Client: A proline, with its rigid ring, sits amid the helices of this site. The protein is a putative quinol monooxygenase from Oxalobacteraceae, possibly just one domain, and the binder is an 85-residue minibinder.

Target: MQELIVIATLSAKPGHEAVIKAAVERIVPPTRAEDGCTRYDPHIDLEHPGRYVIVEAWRDAEAHQRHLATPHFLELVKTIDGLADIQILKLNQLL

Starting binder: SLLFFSLREFLLQNLIKIARDELASDGPEIVIDAFERYGDVFSPEELLRAIEEIKRELEERGVPITEPVQEVLDRFYEFVEEKEQ

Predicted complex (target, then binder):
Amino acid sequence: MQELIVIATLSAKPGHEAVIKAAVERIVPPTRAEDGCTRYDPHIDLEHPGRYVIVEAWRDAEAHQRHLATPHFLELVKTIDGLADIQILKLNQLL
Amino acid sequence: SLLFFSLREFLLQNLIKIARDELASDGPEIVIDAFERYGDVFSPEELLRAIEEIKRELEERGVPITEPVQEVLDRFYEFVEEKEQ
């Protein structure tokens, strides 16, 4: 069974970069402790300050669905609402 | 394609998927827990819409609303009513 790969991009609106960075940093430890989370690595986009990219791997789609309903993810949602845009790609590894 | 605007709508669709996948299974507690946690983010009106979408998804899949499933749906409505207070 193939892991689900997720690329989550958070693009902070001007003036909110530090708040979004802190929110991304806070979600990492509890997310990595979730059952079914095999990778959860935040990055800073070198060419777009205030754009943060999280590379994720989940045992299956159901693990990721549960992640999106956790208290720590919903707290991130409340924190960033109106302050950042989020883009989520769900991927299967090709090779 | 990619979604830029509506994290709230993305999350409501995620709730509907959890319910679709789990409501008639051995673990309805997962669905109830997810619904209640989403109640911290969404308005009663948004939650009611999600309940109606869940029912529509079950109908489209030909899943009968059995007594156990109806009991869970009743708990959702009850939860929304309590939030409106």

How do they meet?

Consultant: Every structure and outcome here comes from prediction, with no binding measured. The proline is target P71, and binder R37 rests on it. Nearby on the binder's second helix, Y38 and V41 meet target A69 and L74. From the first helix, L7, F10 and L11 cover a greasy patch of target L68, F73, V77, I86 and I88, while N14 hydrogen-bonds to the backbone of target Q65.

Client: What do the binder substitutions L2->S and R37->F do?

Consultant: They are predicted to be harmful. Binder L2 only grazes the target, and R37 lies against P71. An aromatic ring might seem to suit a proline, but this mutant has no reliable placement, and either substitution could be responsible.

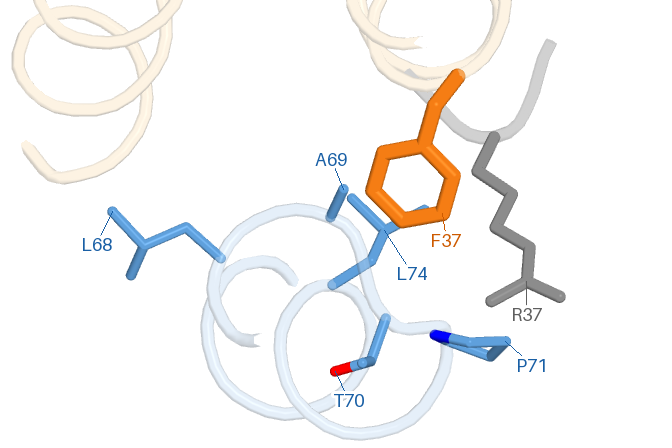
Binder R37->F near target A69, P71 and L74, with the old side chain gray, the new one orange and target residues blue. The close-ups each come from a single predicted structure, whose polar contacts are dashed; the text goes by what most predictions agree on, which may be fewer bonds.

Client: And L2->H with I18->F?

Consultant: This pair is predicted to be harmless, with no real gain. Binder H2 makes no lasting contact, while F18 extends from target Q65 to R66 and A69, and binder D21 gains a hydrogen bond to Q65. There seems to be room for a ring here, but the starting design stays.

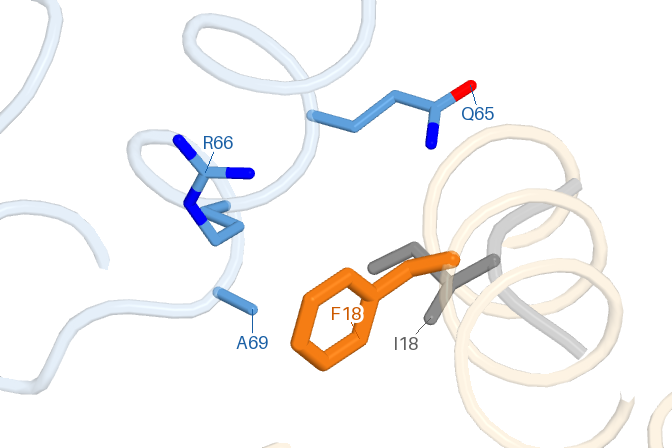
Binder I18->F beside target Q65, R66 and A69.

Client: How about L3->S, D21->L and D40->P?

Consultant: The prediction is that they are harmful. Binder L3 and D40 only brush target I86 and K78, and D21 sits near the like-charged target E62. Removing that repulsion sounds useful, yet no dependable pose emerges. Proline may disturb the second helix, though its effect isn't isolated.

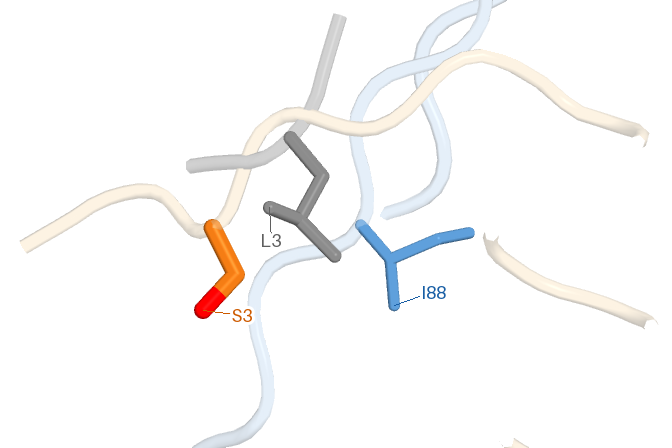
Binder L3->S near target I88.

Client: What about F4->Y and N14->D?

Consultant: Together they are predicted to be harmful, leaving the binder's position uncertain. Binder F4 is peripheral, but N14 bonds to the backbone of target Q65 and packs against L68. Aspartate lacks the amide's hydrogen-bond donor and adds a charge, a plausible cause.

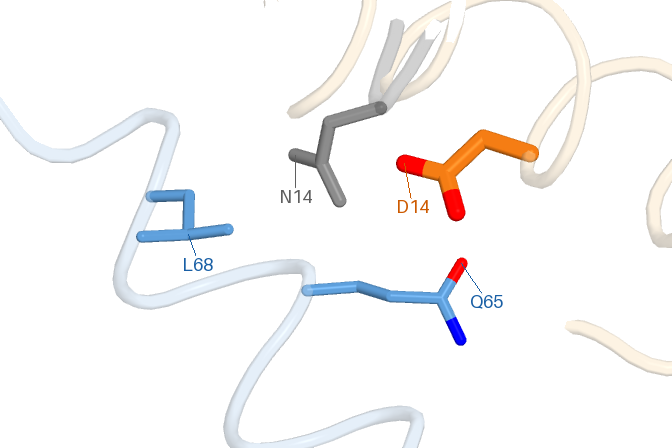
Binder N14->D beside target Q65 and L68, with the mutant overlaid on the earlier pose.

Client: Suppose we take L2->F and L7->K.

Consultant: That mutant is predicted to be harmful too. Binder L2 hardly reaches the target, whereas L7 nestles against target V77 and I86. A charge among those hydrocarbon side chains is costly, which may be why no convincing complex forms.

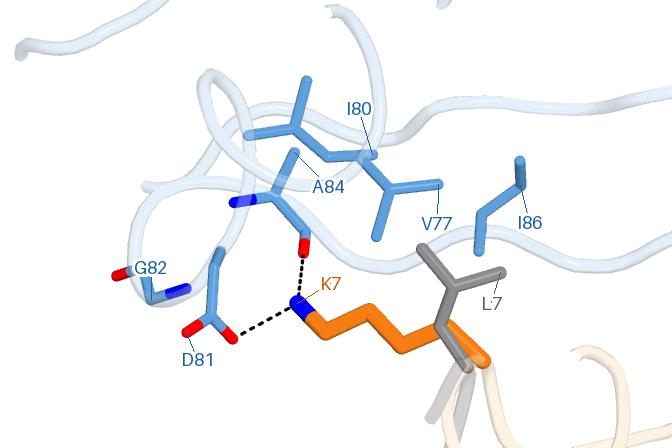
Binder L7->K near target V77, I80 and I86.

Client: What does F10->Y do alone?

Consultant: It is predicted to be helpful, and this mutant becomes the best design so far. The binder's ring keeps target L68 and I88 but leaves K90. The pose shifts: binder L7 reaches target I80, R8 meets D81, and N14 trades its bond to the Q65 backbone for another with that residue. Binder K17 also moves away from the like-charged K90. Tyrosine's hydroxyl has no evident partner, so the benefit may come from this reseating.

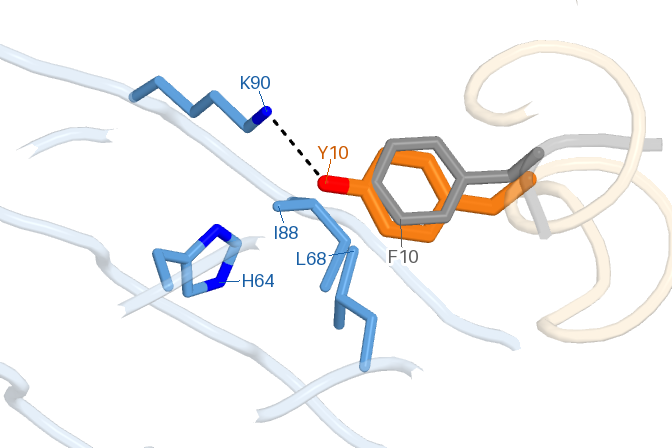
Binder F10->Y among target H64, L68, I88 and K90.

Client: With Y10 in place, what about D40->R?

Consultant: Here it is predicted to be harmful. Binder D40 skims target K78, while the arginine finds no stable partner. Binder I30 also loses target Q65, and Y38 loses L74, suggesting that the second helix sits less snugly.

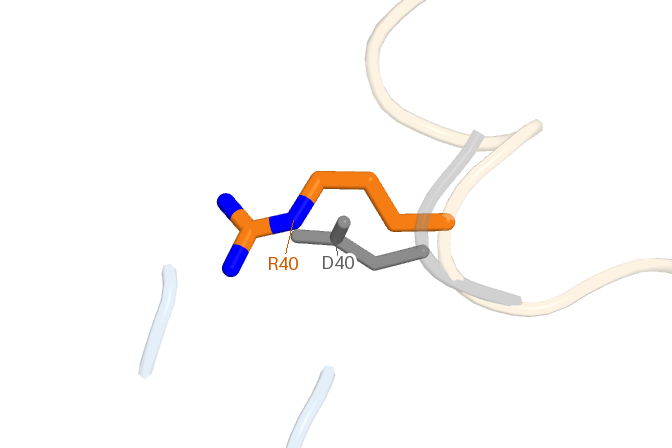
Binder D40->R, with no target residue close enough to draw.

Client: And F4->V with N14->W?

Consultant: These are predicted to be very harmful. Binder F4 lies at the margin, but N14 hydrogen-bonds to target Q65. Tryptophan is probably too bulky to stand in for that small amide, and the mutant has no trustworthy pose.

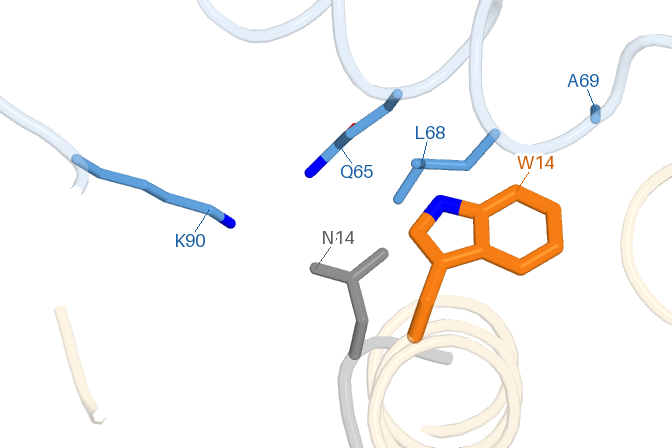
Binder N14->W near target Q65, L68 and A69.

Client: How do F5->L and L7->M fare?

Consultant: The pair is predicted to be harmful. Binder position 5 has no regular contact either way. M7 keeps target F73, V77 and I86 but gives up leucine's contacts with L76 and I80, and binder N14 loses its bond to Q65. Branched leucine may fill this patch better than flexible methionine.

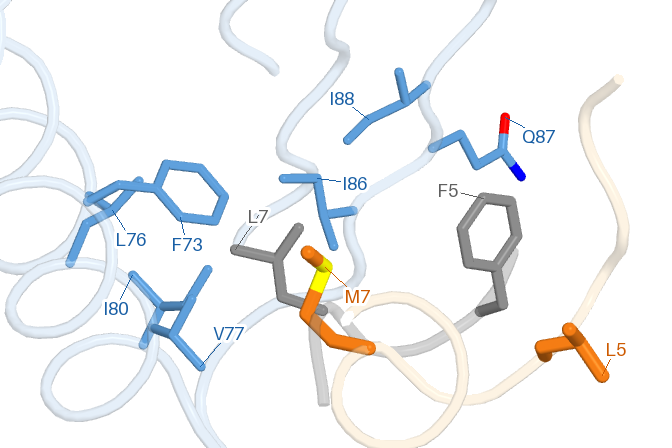
Binder L7->M and F5->L, with target F73, L76, V77, I80 and I86.

Client: What happens with L3->S, I30->P and D40->S?

Consultant: They are predicted to be severely harmful. Binder I30 leans on target E62 and Q65, while the other two make only glancing contact. Proline could remove that packing and strain the helix, but with the placement now uncertain, the blame can't be assigned.

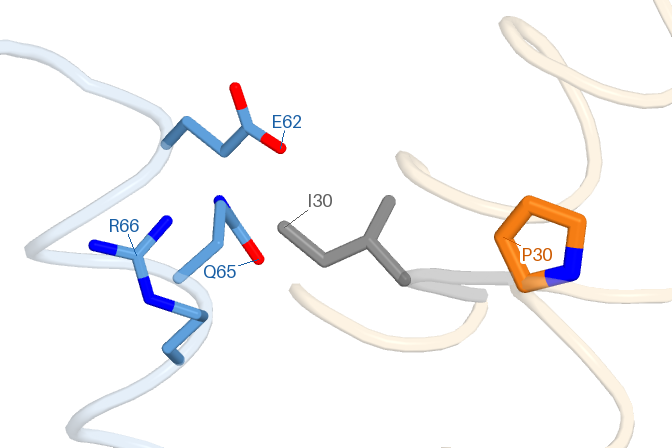
Binder I30->P near target E62, Q65 and R66.

Client: And L2->M by itself?

Consultant: It is predicted to be harmless, leaving the design about level. Binder position 2 goes from grazing target Q87 to a backbone hydrogen bond with I88, and binder S1 meets Q87 and L89. These contacts bring no clear advantage, so the substitution isn't kept.

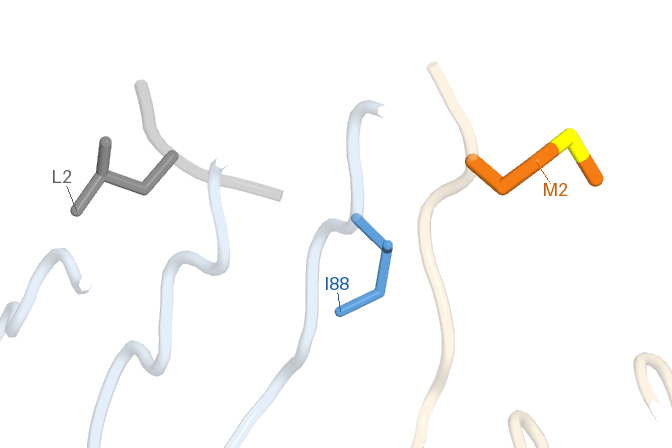
Binder L2->M beside target I88, with the old binder overlaid on the new pose.

Client: What about L3->A?

Consultant: This one is predicted to be harmful. Either binder side chain just brushes target I86 and Q87. Binder F4 gains packing on those residues and T9, while I30 loses target Q65. The contacts offer no clear explanation.

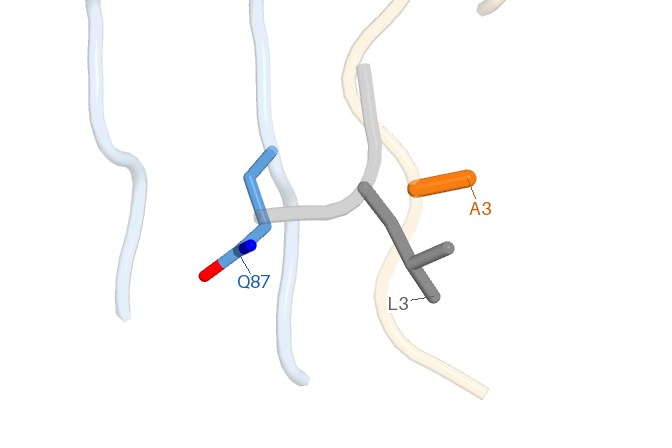
Binder L3->A near target Q87.

Client: How about D26->G, R37->N and D40->R?

Consultant: The combination is predicted to be helpful, and all three join Y10 in the best design so far. Binder R37 rests on target A69, whereas N37 hydrogen-bonds to its backbone and packs against P71. Binder position 26 stays clear of the target, and R40 only skims P71 and K78. As the pose shifts, binder N14 regains the Q65 backbone, though L7 loses F73 and I80. Since D40->R alone is unfavorable, the short amide at 37 is a tempting explanation, but the loop glycine may contribute.

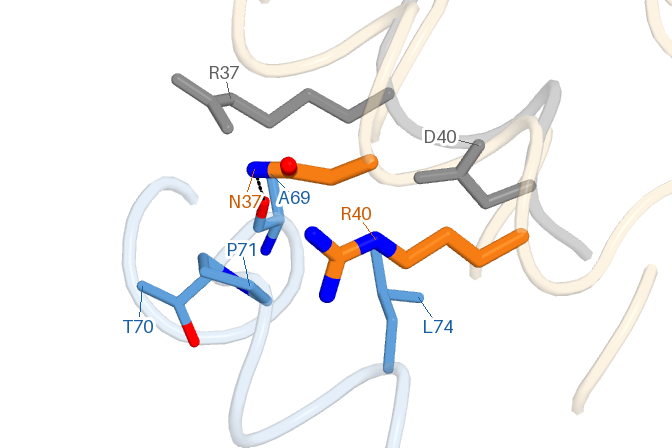
Binder R37->N and D40->R near target A69, T70, P71 and L74.

Client: From there, what do L7->Y, L11->N and Y38->F do?

Consultant: They are predicted to be strongly harmful, with no credible pose. Binder L7 and L11 cover target L68, F73, V77 and I86, and Y38 lies on A69 and L74. Enlarging one leucine and making the other polar probably spoils the hydrophobic fit, although the lost hydroxyl may matter too.

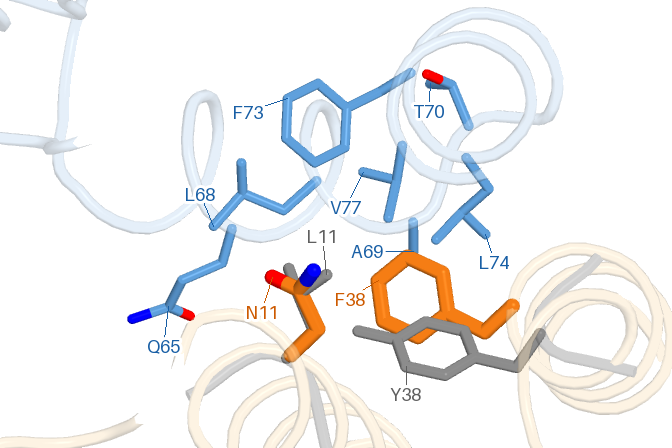
Binder Y38->F and L11->N near target L68, A69, F73, L74 and V77, with the mutant overlaid on the earlier pose.

Client: And Y10->Q, N37->V and R40->F?

Consultant: This mutant is also predicted to be very harmful, and its placement is unresolved. Glutamine removes the binder's ring from target L68, valine cannot make N37's side-chain bond to A69, and phenylalanine replaces a lightly engaged arginine. Any of them could contribute.

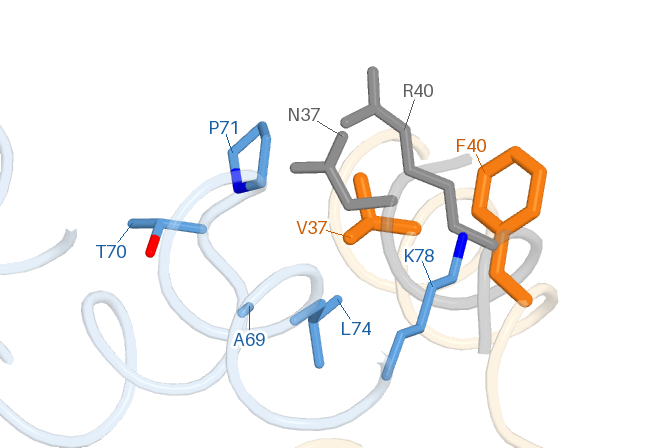
Binder N37->V and R40->F near target A69, P71, L74 and K78.

Client: What of N14->S, N37->M and F42->Y?

Consultant: As a set, they are predicted to be highly harmful. Binder F42 scarcely meets target L74, but the asparagines bond to the target backbone at Q65 and A69. Serine is shorter and methionine lacks a donor, so losing those anchors may explain why no firm pose appears.

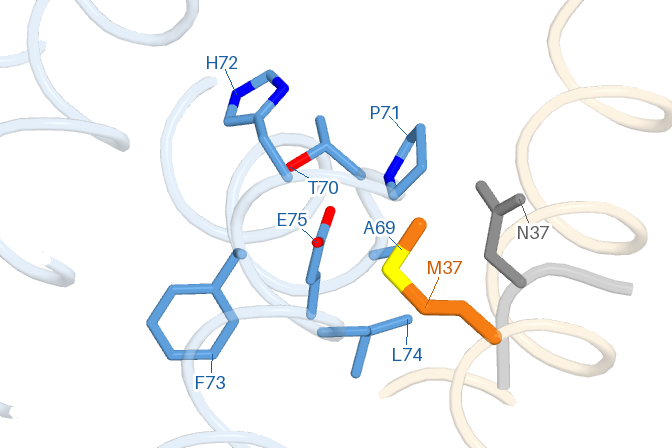
Binder N37->M near target A69, T70 and P71, with the mutant overlaid on the earlier pose.

Client: What about L2->M with K17->Q?

Consultant: These are predicted to be very helpful, and both are kept. Binder position 2 has no lasting contact before or after. K17 simply packs against target Q65, whereas Q17 hydrogen-bonds to it. Binder R40 now packs on target P71 and forms a salt bridge with E75, and V41 reaches V77. Because L2->M alone makes little difference in an earlier design, the neutral amide is the likelier cause.

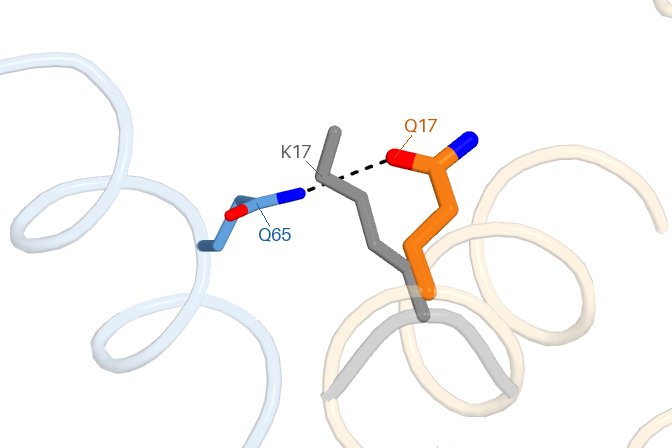
Binder K17->Q beside target Q65.

Client: Which design is best overall?

Consultant: That mutant, which carries L2->M, F10->Y, K17->Q, D26->G, R37->N and D40->R. It is predicted to be far better than the start, with a confidently modelled interface.

Final binder: SMLFFSLREYLLQNLIQIARDELASGGPEIVIDAFENYGRVFSPEELLRAIEEIKRELEERGVPITEPVQEVLDRFYEFVEEKEQ

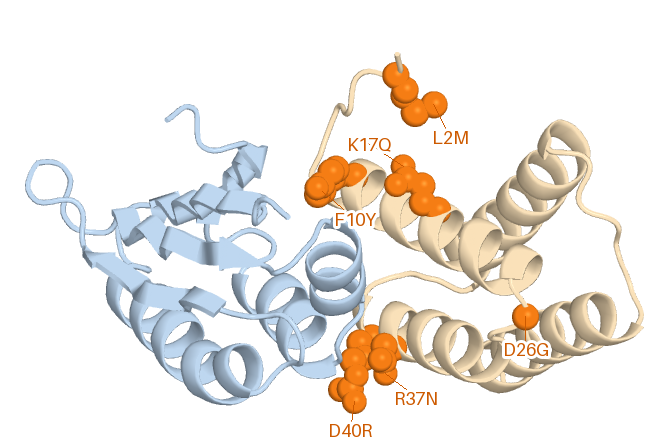
The final complex, with the target pale blue, the binder pale orange and side chains that differ from the start as orange spheres.

Client: So what does this target want from a binder?

Consultant: The predictions favor a hydrophobic center bordered by neutral amides. Binder leucines at 7 and 11 cover target L68, F73, V77 and I86, with tyrosine at 10 on L68. Y38 and V41 extend that cover over target A69, L74 and V77.

Around this center, they favor asparagines at binder 14 and 37 for the target backbone at Q65 and A69, and glutamine at 17 for Q65, beside I18. Arginine at 40 can pair with target E75, but is unfavorable when introduced alone.

They argue against charged, polar or bulkier replacements for the central leucines, loss of either asparagine, and prolines in the second helix, although that evidence comes from combined substitutions. Extra contacts at the binder's N-terminus bring no predicted gain, yet shortening L3 is best avoided.